A serine on the face of a helix sits at the centre of this site, with a hydrophobic patch beside it. It belongs to a bacterial HigA family addiction module antitoxin, and the binder is a nanobody of 126 residues.

Target sequence: MSMYNPPHPGQFIKEVYLEELGISEREVAHKLKVAPSTFHRLVAGKISLTPEMALRLSKTLGRTPES

Starting nanobody: QVQLVESGGGLVQAGGSLRLSCAVSGRLFRALFVGWFRQAPGKEREFVAGINPSGSTTYVADSAKGRFTISRDNAKNSVYLQMDSLKPEDTALYYCAATLFPVPGTYYDPKYYAYWGQGTQVTVSS

A model of the two together, with the target as the first chain:
């Protein structure tokens, strides 16, 4: 996909859960069933976001009661 | 929770117009990339048009370019597909679909969309 100038994946994820959902990074990691340290590294850009993980994150975040 | 509901389909004569609507529930609307897909009987689902979260960038398949326009209204949590100059070949079940984290090069591929509506039928008579 040729996207308009997108933000870095970690920054984008933070904006979704902080601005739109109002939930903590720890709670997002819990909902994804990943270690908080692993999720933090993803958000910090230390781990790459694959199309498959992007889909998984989208499904997880969009199914929360907060959304 | 993200849920999508399409409306606006129907029967129309060739050369006519229809406006499809995709109502999106939940707090994430403004972060969603939204696409329209269509599926004719016996064929695979194909990309029609897409729009980024801000509405600043749109994508239209070559088969629909110049005839279909996608837009979004953030106050109404809705995305629209205006279809003009309709042809019998446009007959299909039209779906809206959405995802939060579009990855470059994946917008045309239905497998990378997290949320799907039920579809609305568009039938174009000759």
């Amino acid at each position: 996909m040729s996207m308009y100038n997108p933000p870095h994946p970690g920054q984008f994820i933070k904006e979704v859960y902080l601005e739109e959902l109002g939930i903590s990074e720890r709670e997002v990691a819990h909902k994804l069933k990943v270690a908080p340290s692993t999720f933090h590294r993803l958000v910090a850009g230390k781990i790459s976001l694959t199309p498959e993980m992007a889909l998984r994150l989208s499904k997880t975040l969009g199914r929360t009661p907060e959304s | 929770q993200v849920q999508l509901v399409e409306s606006g389909g129907g029967l129309v004569q060739a050369g006519g117009s229809l406006r499809l609507s995709c109502a999106v529930s939940g707090r994430l609307f403004r972060a969603l990339f939204v696409g329209w897909f269509r599926q004719a009987p016996g064929k695979e689902r194909e990309f029609v048009a897409g729009i980024n979260p801000s509405g600043s960038t749109t994508y239209v398949a070559d088969s629909a370019k110049g005839r279909f326009t996608i837009s979004r209204d953030n106050a109404k949590n809705s995305v629209y597909l205006q279809m003009d100059s309709l042809k019998p070949e446009d007959t299909a079940l039209y779906y809206c679909a959405a995802t939060l984290f579009p990855v470059p090069g994946t917008y045309y591929d239905p497998k990378y969309y997290a949320y799907w509506g039920q579809g609305t039928q568009v039938t174009v008579s000759s």

Numbering runs sequentially along each chain and follows no antibody scheme. All structures and outcomes here are computed, and none has been confirmed by experiment.

That serine is the target's S58. In the starting design it hydrogen-bonds with T99, L100, F101 and Y115 of the nanobody's CDR3 loop, while F101 lies in the hydrophobic patch. CDR1 reaches the target's E20, L21, E66 and S67, and CDR2 meets its Y4. Each candidate is made from, and compared with, the best design so far, called the current lead.

The first candidate combines A31S in CDR1, where the alanine grazes target F12 and V16, with P53A in CDR2, where the proline rests on target Y4. Predicted binding is stronger, and this becomes the current lead. S31 settles against F12, while A53 has no lasting contact. The proline's contact seems dispensable, though neither change can be credited alone.

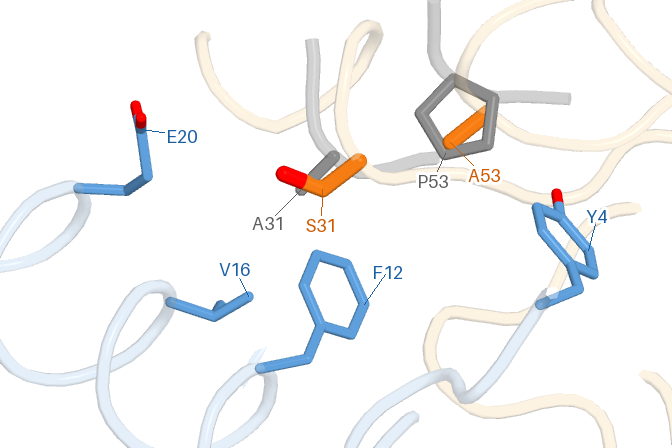
A31S and P53A near target Y4, F12, V16 and E20, with old side chains gray, new ones orange and target residues blue. Dashes in these pictures mark polar contacts in a single prediction; the discussion ignores those that don't recur across predictions.

A114P changes a CDR3 alanine lying against target S58 and K59. The modelled interaction is about the same, so the lead stays. Proline keeps those contacts and adds target L55, while the nanobody's F101 gains target A54 but loses its backbone hydrogen bond to S58. These shifts may cancel.

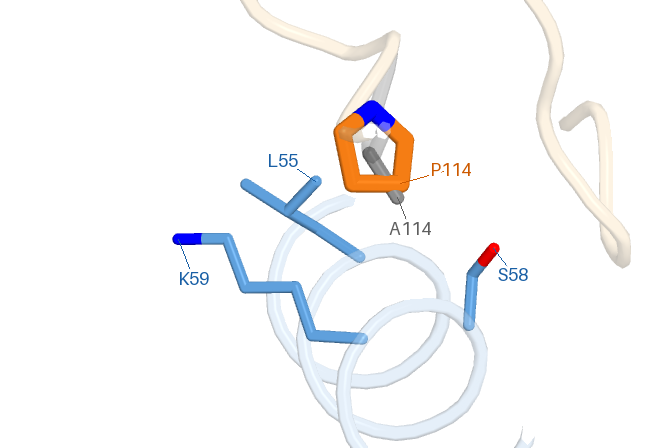
A114P beside target L55, S58 and K59.

Next come R27Y and F101Y. R27, in CDR1, hydrogen-bonds to target E20 and E66; F101 sits among target F12, I13, V16, L57, S58 and L61. Predicted binding is much weaker, and the candidate cannot be placed reliably. Burying a hydroxyl among hydrophobic residues could be costly, as could removing a positive charge near glutamates.

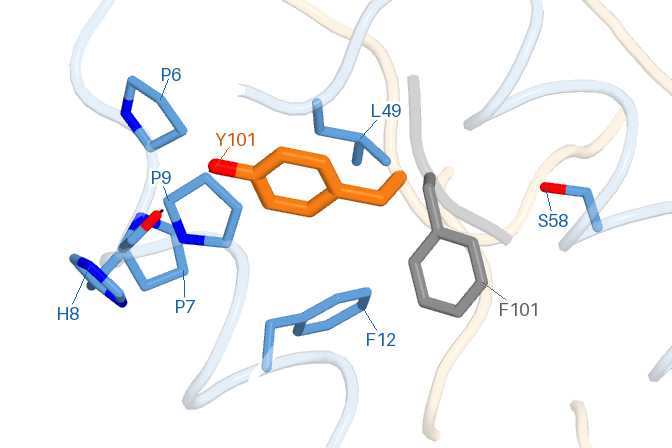
F101Y with target P9, F12, L49 and S58 among its surroundings.

F101W alone puts a larger ring into the same hydrophobic patch. The modelled interaction gets much weaker. Tryptophan reaches target P9 and L49 but gives up V16 and S58, including the backbone hydrogen bond. It probably cannot sit where phenylalanine does, so extra hydrophobic surface brings no benefit.

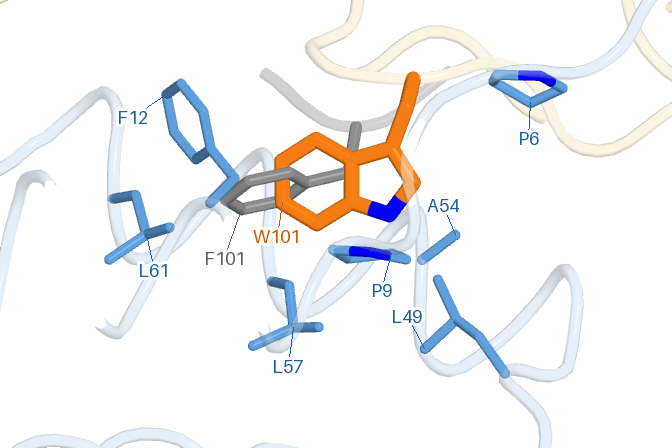
F101W among target P9, F12, L49, L57 and L61.

In CDR3, T99P replaces a hydrogen-bond partner of target S58, and Y112N replaces a ring resting on target P51. Predicted binding falls sharply, with no dependable model of the complex. Proline lacks the hydroxyl and constrains the backbone, while asparagine offers little surface to P51; either could be responsible.

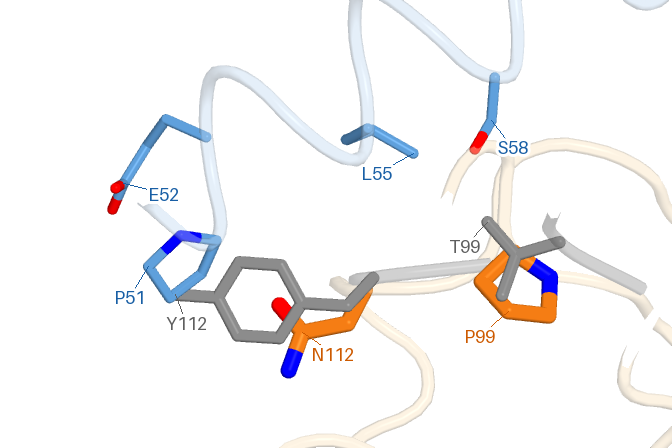
T99P and Y112N, laid onto the earlier design's pose, near target P51, L55 and S58.

L28V shortens a CDR1 leucine that touches target E20 and L21. The modelled interaction gets weaker, and leucine stays. Valine meets target Y17 and S67 instead, suggesting that leucine's length and shape suit the original contacts better.

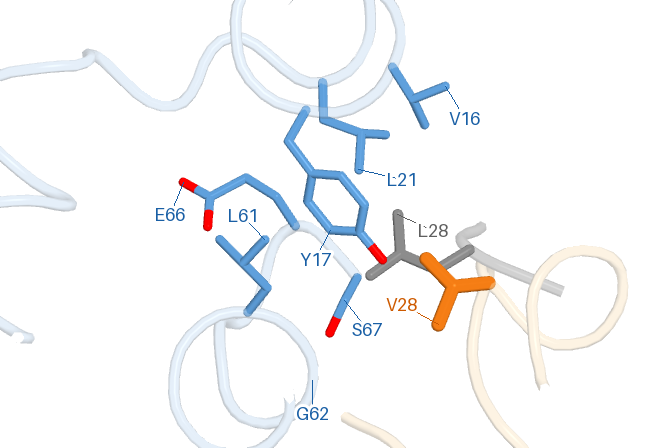
L28V near target Y17, L21 and S67.

V103T adds polarity to a CDR3 position against target P51. Predicted binding is essentially unchanged, and the lead keeps valine. Threonine has nearly the same shape and still touches P51, so this spot appears to tolerate a hydroxyl.

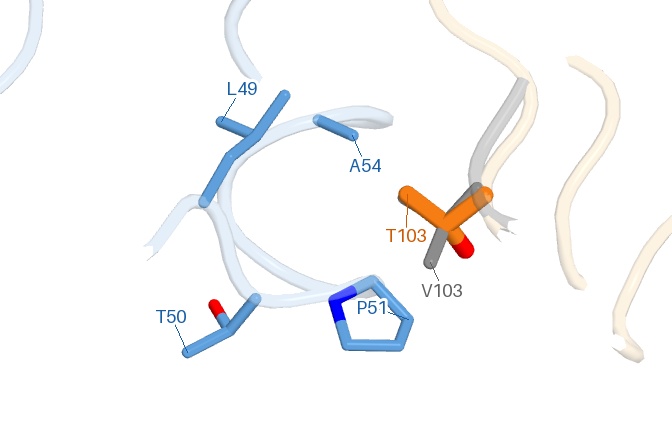
V103T beside target T50, P51 and A54.

Another candidate pairs T99S, at the threonine bonded to target S58, with A114V, at the alanine against target S58 and K59. The modelled interaction is much weaker, and no trustworthy arrangement emerges. Serine keeps a hydroxyl but loses a methyl that may steady the loop. Valine might crowd the helix, although proline fits there, so the cause remains open.

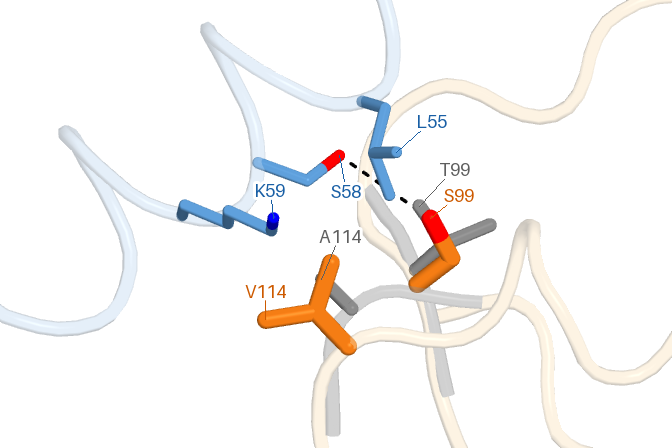
T99S and A114V near target L55, S58 and K59.

R27H and L28F alter neighbours in CDR1, the arginine bonded to target E20 and E66 and the leucine against target E20 and L21. Predicted binding is far weaker. Histidine hydrogen-bonds to E20 but loses E66, while phenylalanine spreads over target V16, L21, L61 and G62. The nanobody's F101 loses target V16 and its Y115 loses target K59, so the new contacts may come at CDR3's expense.

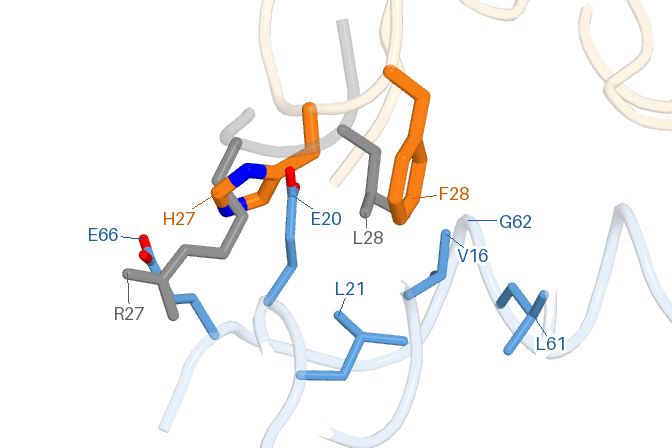
R27H and L28F among target V16, E20, L21, L61 and E66.

L100V and F101T change the core of CDR3. L100 touches target S58 and L61 and bonds to S58 through its backbone, and F101 fills the adjoining patch. The modelled interaction weakens greatly, leaving the nanobody's position uncertain. Both replacements are smaller and branch close to the backbone, which probably leaves the hydrophobic surface poorly covered.

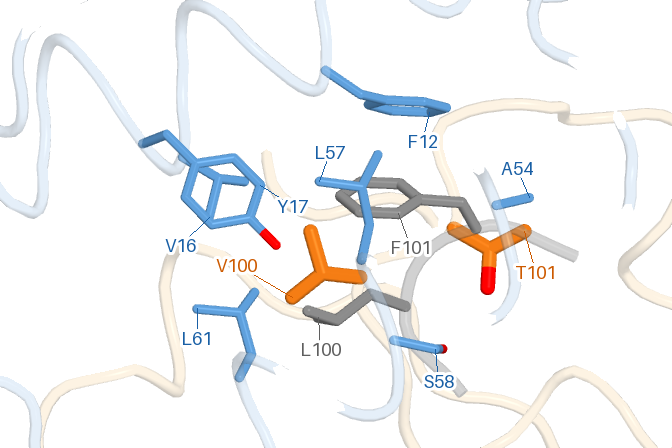
L100V and F101T near target F12, V16, L57, S58 and L61.

K111M removes the charge from a CDR3 lysine that only brushes target L55. Predicted binding is weaker, so lysine stays. Methionine makes equally little contact. Farther away, the nanobody's S31 loses target F12 and its R27 rearranges at target E66, but nothing local explains the result.

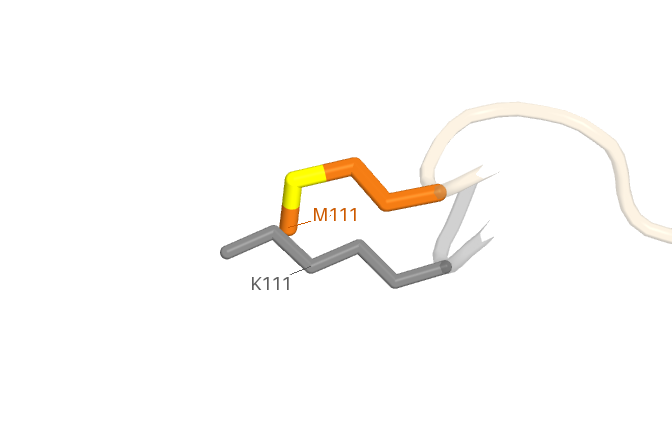
K111M, with no target residue close enough to be drawn.

P110E and Y115F are tried together in CDR3. P110 has no regular partner, whereas Y115 lies against target S58, K59 and G62 and hydrogen-bonds to the backbone there and at R63. The modelled interaction gets stronger, and both changes enter the current lead. E110 makes no steady contact, and F115 keeps the packing without the hydrogen bonds. The ring may matter more than its hydroxyl, though E110 could also be helping indirectly.

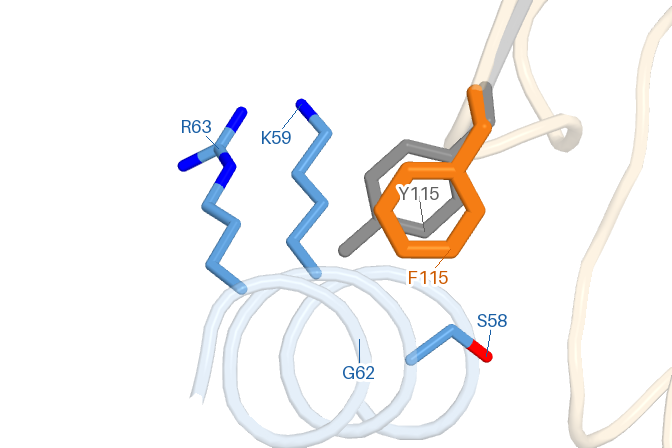
Y115F against target S58, K59, G62 and R63.

F101V shrinks the ring in the hydrophobic patch, and K111R changes the lysine skimming target L55. Predicted binding is weaker, and neither is kept. Valine touches only target I13 and A54, with a backbone hydrogen bond to S58, while arginine remains peripheral. An underfilled patch is the likelier explanation, though the pairing prevents certainty.

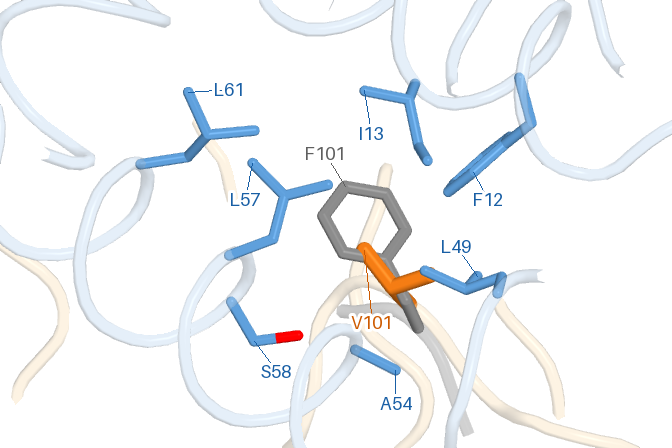
F101V among target F12, I13, A54, L57 and L61.

G26Y enlarges a CDR1 glycine in faint contact with target E66, while F115Y restores the hydroxyl on the ring over target S58, K59 and G62. The modelled interaction gets much weaker. Y115 regains hydrogen bonds to the target's backbone, and Y26 meets target Y17, L61 and G62. The nanobody's L28 and S31 also pick up Y17, and F101 loses target V16. Since earlier leads carry Y115, displacement of CDR1 by Y26 is a plausible but unisolated cause.

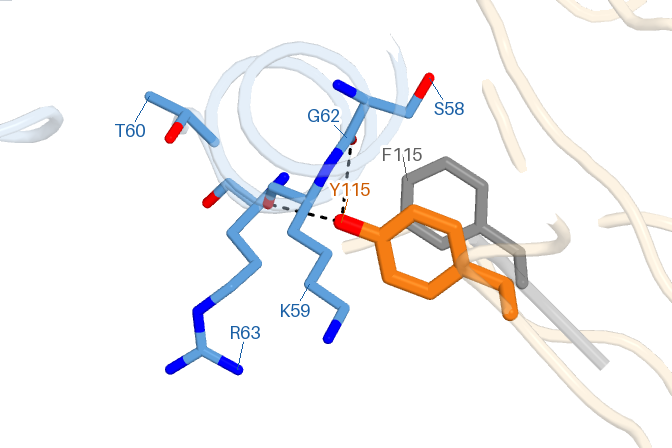
F115Y beside target S58, K59, G62 and R63.

L28I reshapes the leucine against target E20 and L21, and Y112F removes the hydroxyl from the ring on target P51. Predicted binding comes out weaker. F112 still touches P51, but I28 keeps only L21. As with valine, branching near the backbone may suit position 28 poorly, although the lost hydroxyl could contribute.

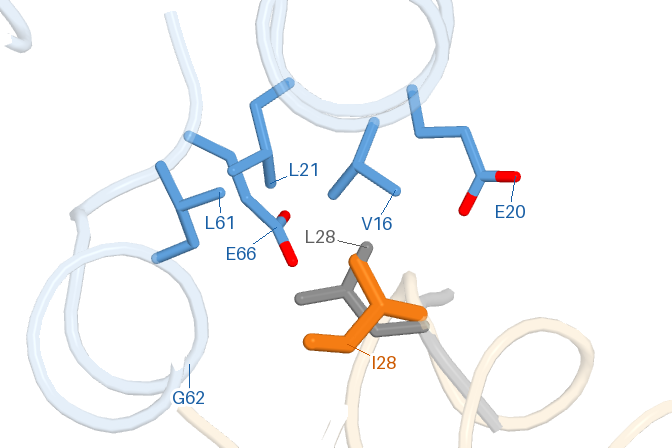
L28I near target V16, E20 and L21.

L100K introduces a charge where leucine contacts target S58 and L61. The modelled interaction becomes far weaker, and the complex is too uncertain to read contacts from. Lysine's charged tip probably suits this largely nonpolar surface badly.

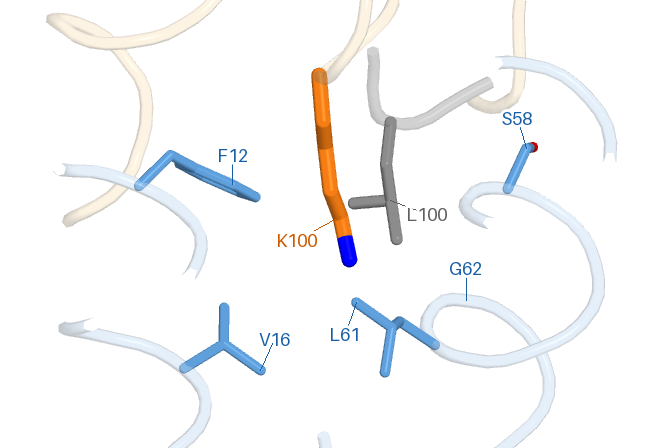
L100K near target F12, V16, S58 and L61.

L100G removes that same leucine side chain, alongside V103T at the valine touching target P51. Again predicted binding is much weaker, with no reliable placement. V103T alone is neutral in an earlier lead, which points to glycine: it offers nothing to target L61 and may loosen the loop.

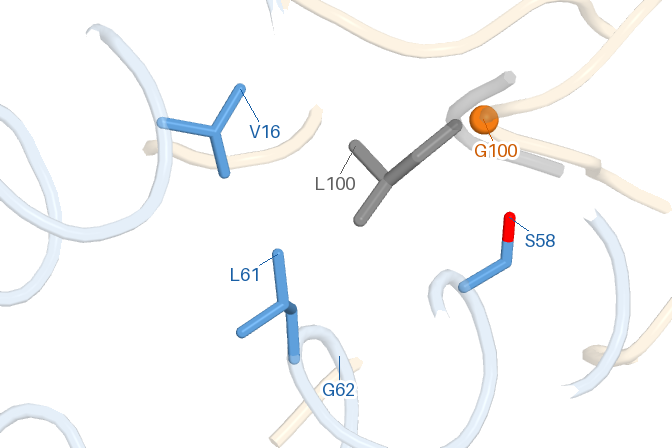
L100G, laid onto the earlier design's pose, near target V16, S58 and L61.

S54V changes a CDR2 serine with no persistent target contact. Predicted binding is stronger, and this candidate becomes the current lead. Valine makes no steady contact either. Elsewhere, the nanobody's Q1 and R27 form backbone hydrogen bonds with target S67, L28 touches it too, and R27 loses a bond to target E66. The effect seems indirect, and the contacts do not show how it arises.

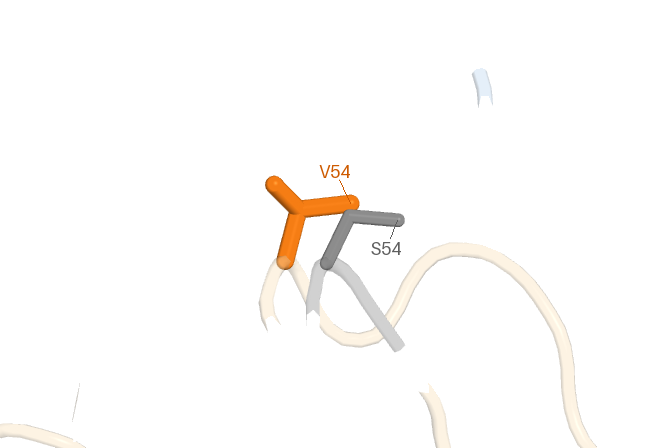
S54V, with no target residue near enough to be drawn.

R27H, now alone, replaces the arginine bonded to the backbones of target E20 and S67. The modelled interaction gets much weaker, and arginine stays. Histidine touches target E66 but makes neither bond, while the nanobody's L28 loses target L21 and its F101 loses target V16. Arginine's reach, and perhaps its charge, appear to help hold both loops in place.

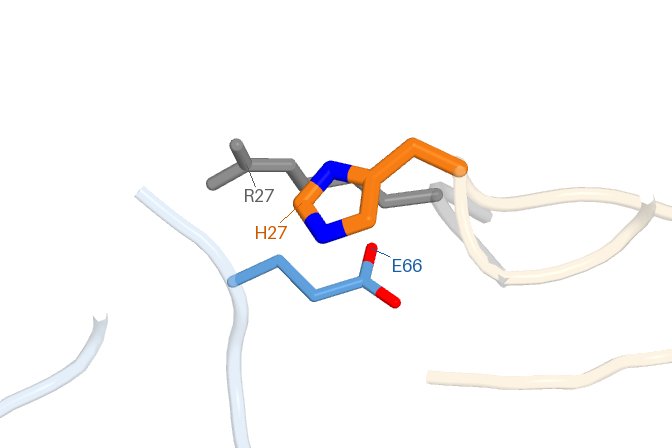
R27H beside target E66, with the old binder laid onto the new pose.

The best design overall carries A31S, P53A, S54V, P110E and Y115F. Its predicted binding is much stronger than that of the starting nanobody, and its interface is modelled with confidence.

Final nanobody: QVQLVESGGGLVQAGGSLRLSCAVSGRLFRSLFVGWFRQAPGKEREFVAGINAVGSTTYVADSAKGRFTISRDNAKNSVYLQMDSLKPEDTALYYCAATLFPVPGTYYDEKYYAFWGQGTQVTVSS

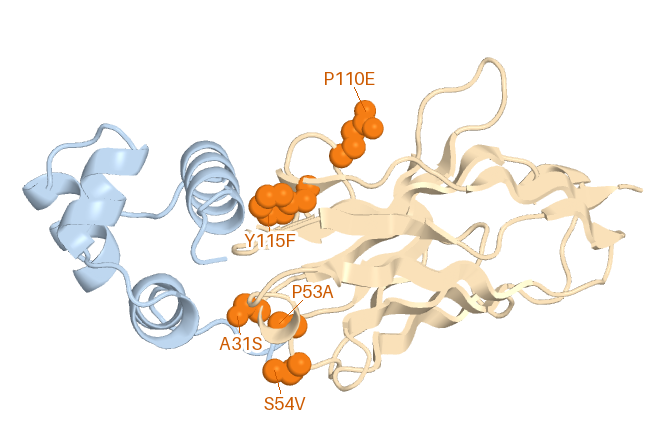
The final complex, with the target pale blue, the binder pale orange and side chains that differ from the start as orange spheres.

Against this target, the predictions favor a CDR3 anchored at target S58. They favor phenylalanine at nanobody position 101 to fill the patch formed by target F12, I13, V16, A54, L57 and L61, leucine at 100 beside it, and the retained T99 as a hydrogen-bond partner for S58. The ring at 115 covers target S58, K59 and G62 and appears not to need a hydroxyl. Near target P51, the nanobody keeps an aromatic residue at 112 and accepts valine or threonine at 103, while 114 accepts alanine or proline. In CDR1, the predictions favor arginine at 27 and leucine at 28, facing target E20, L21 and S67.

They disfavor a larger ring at 101, charge or loss of the side chain at 100, histidine at 27 and valine at 28. Smaller or more polar residues at 101 and bulk at 26 also fare poorly, though only in combined changes. The modelled gains all leave the hydrophobic core intact and come from changes around or away from it.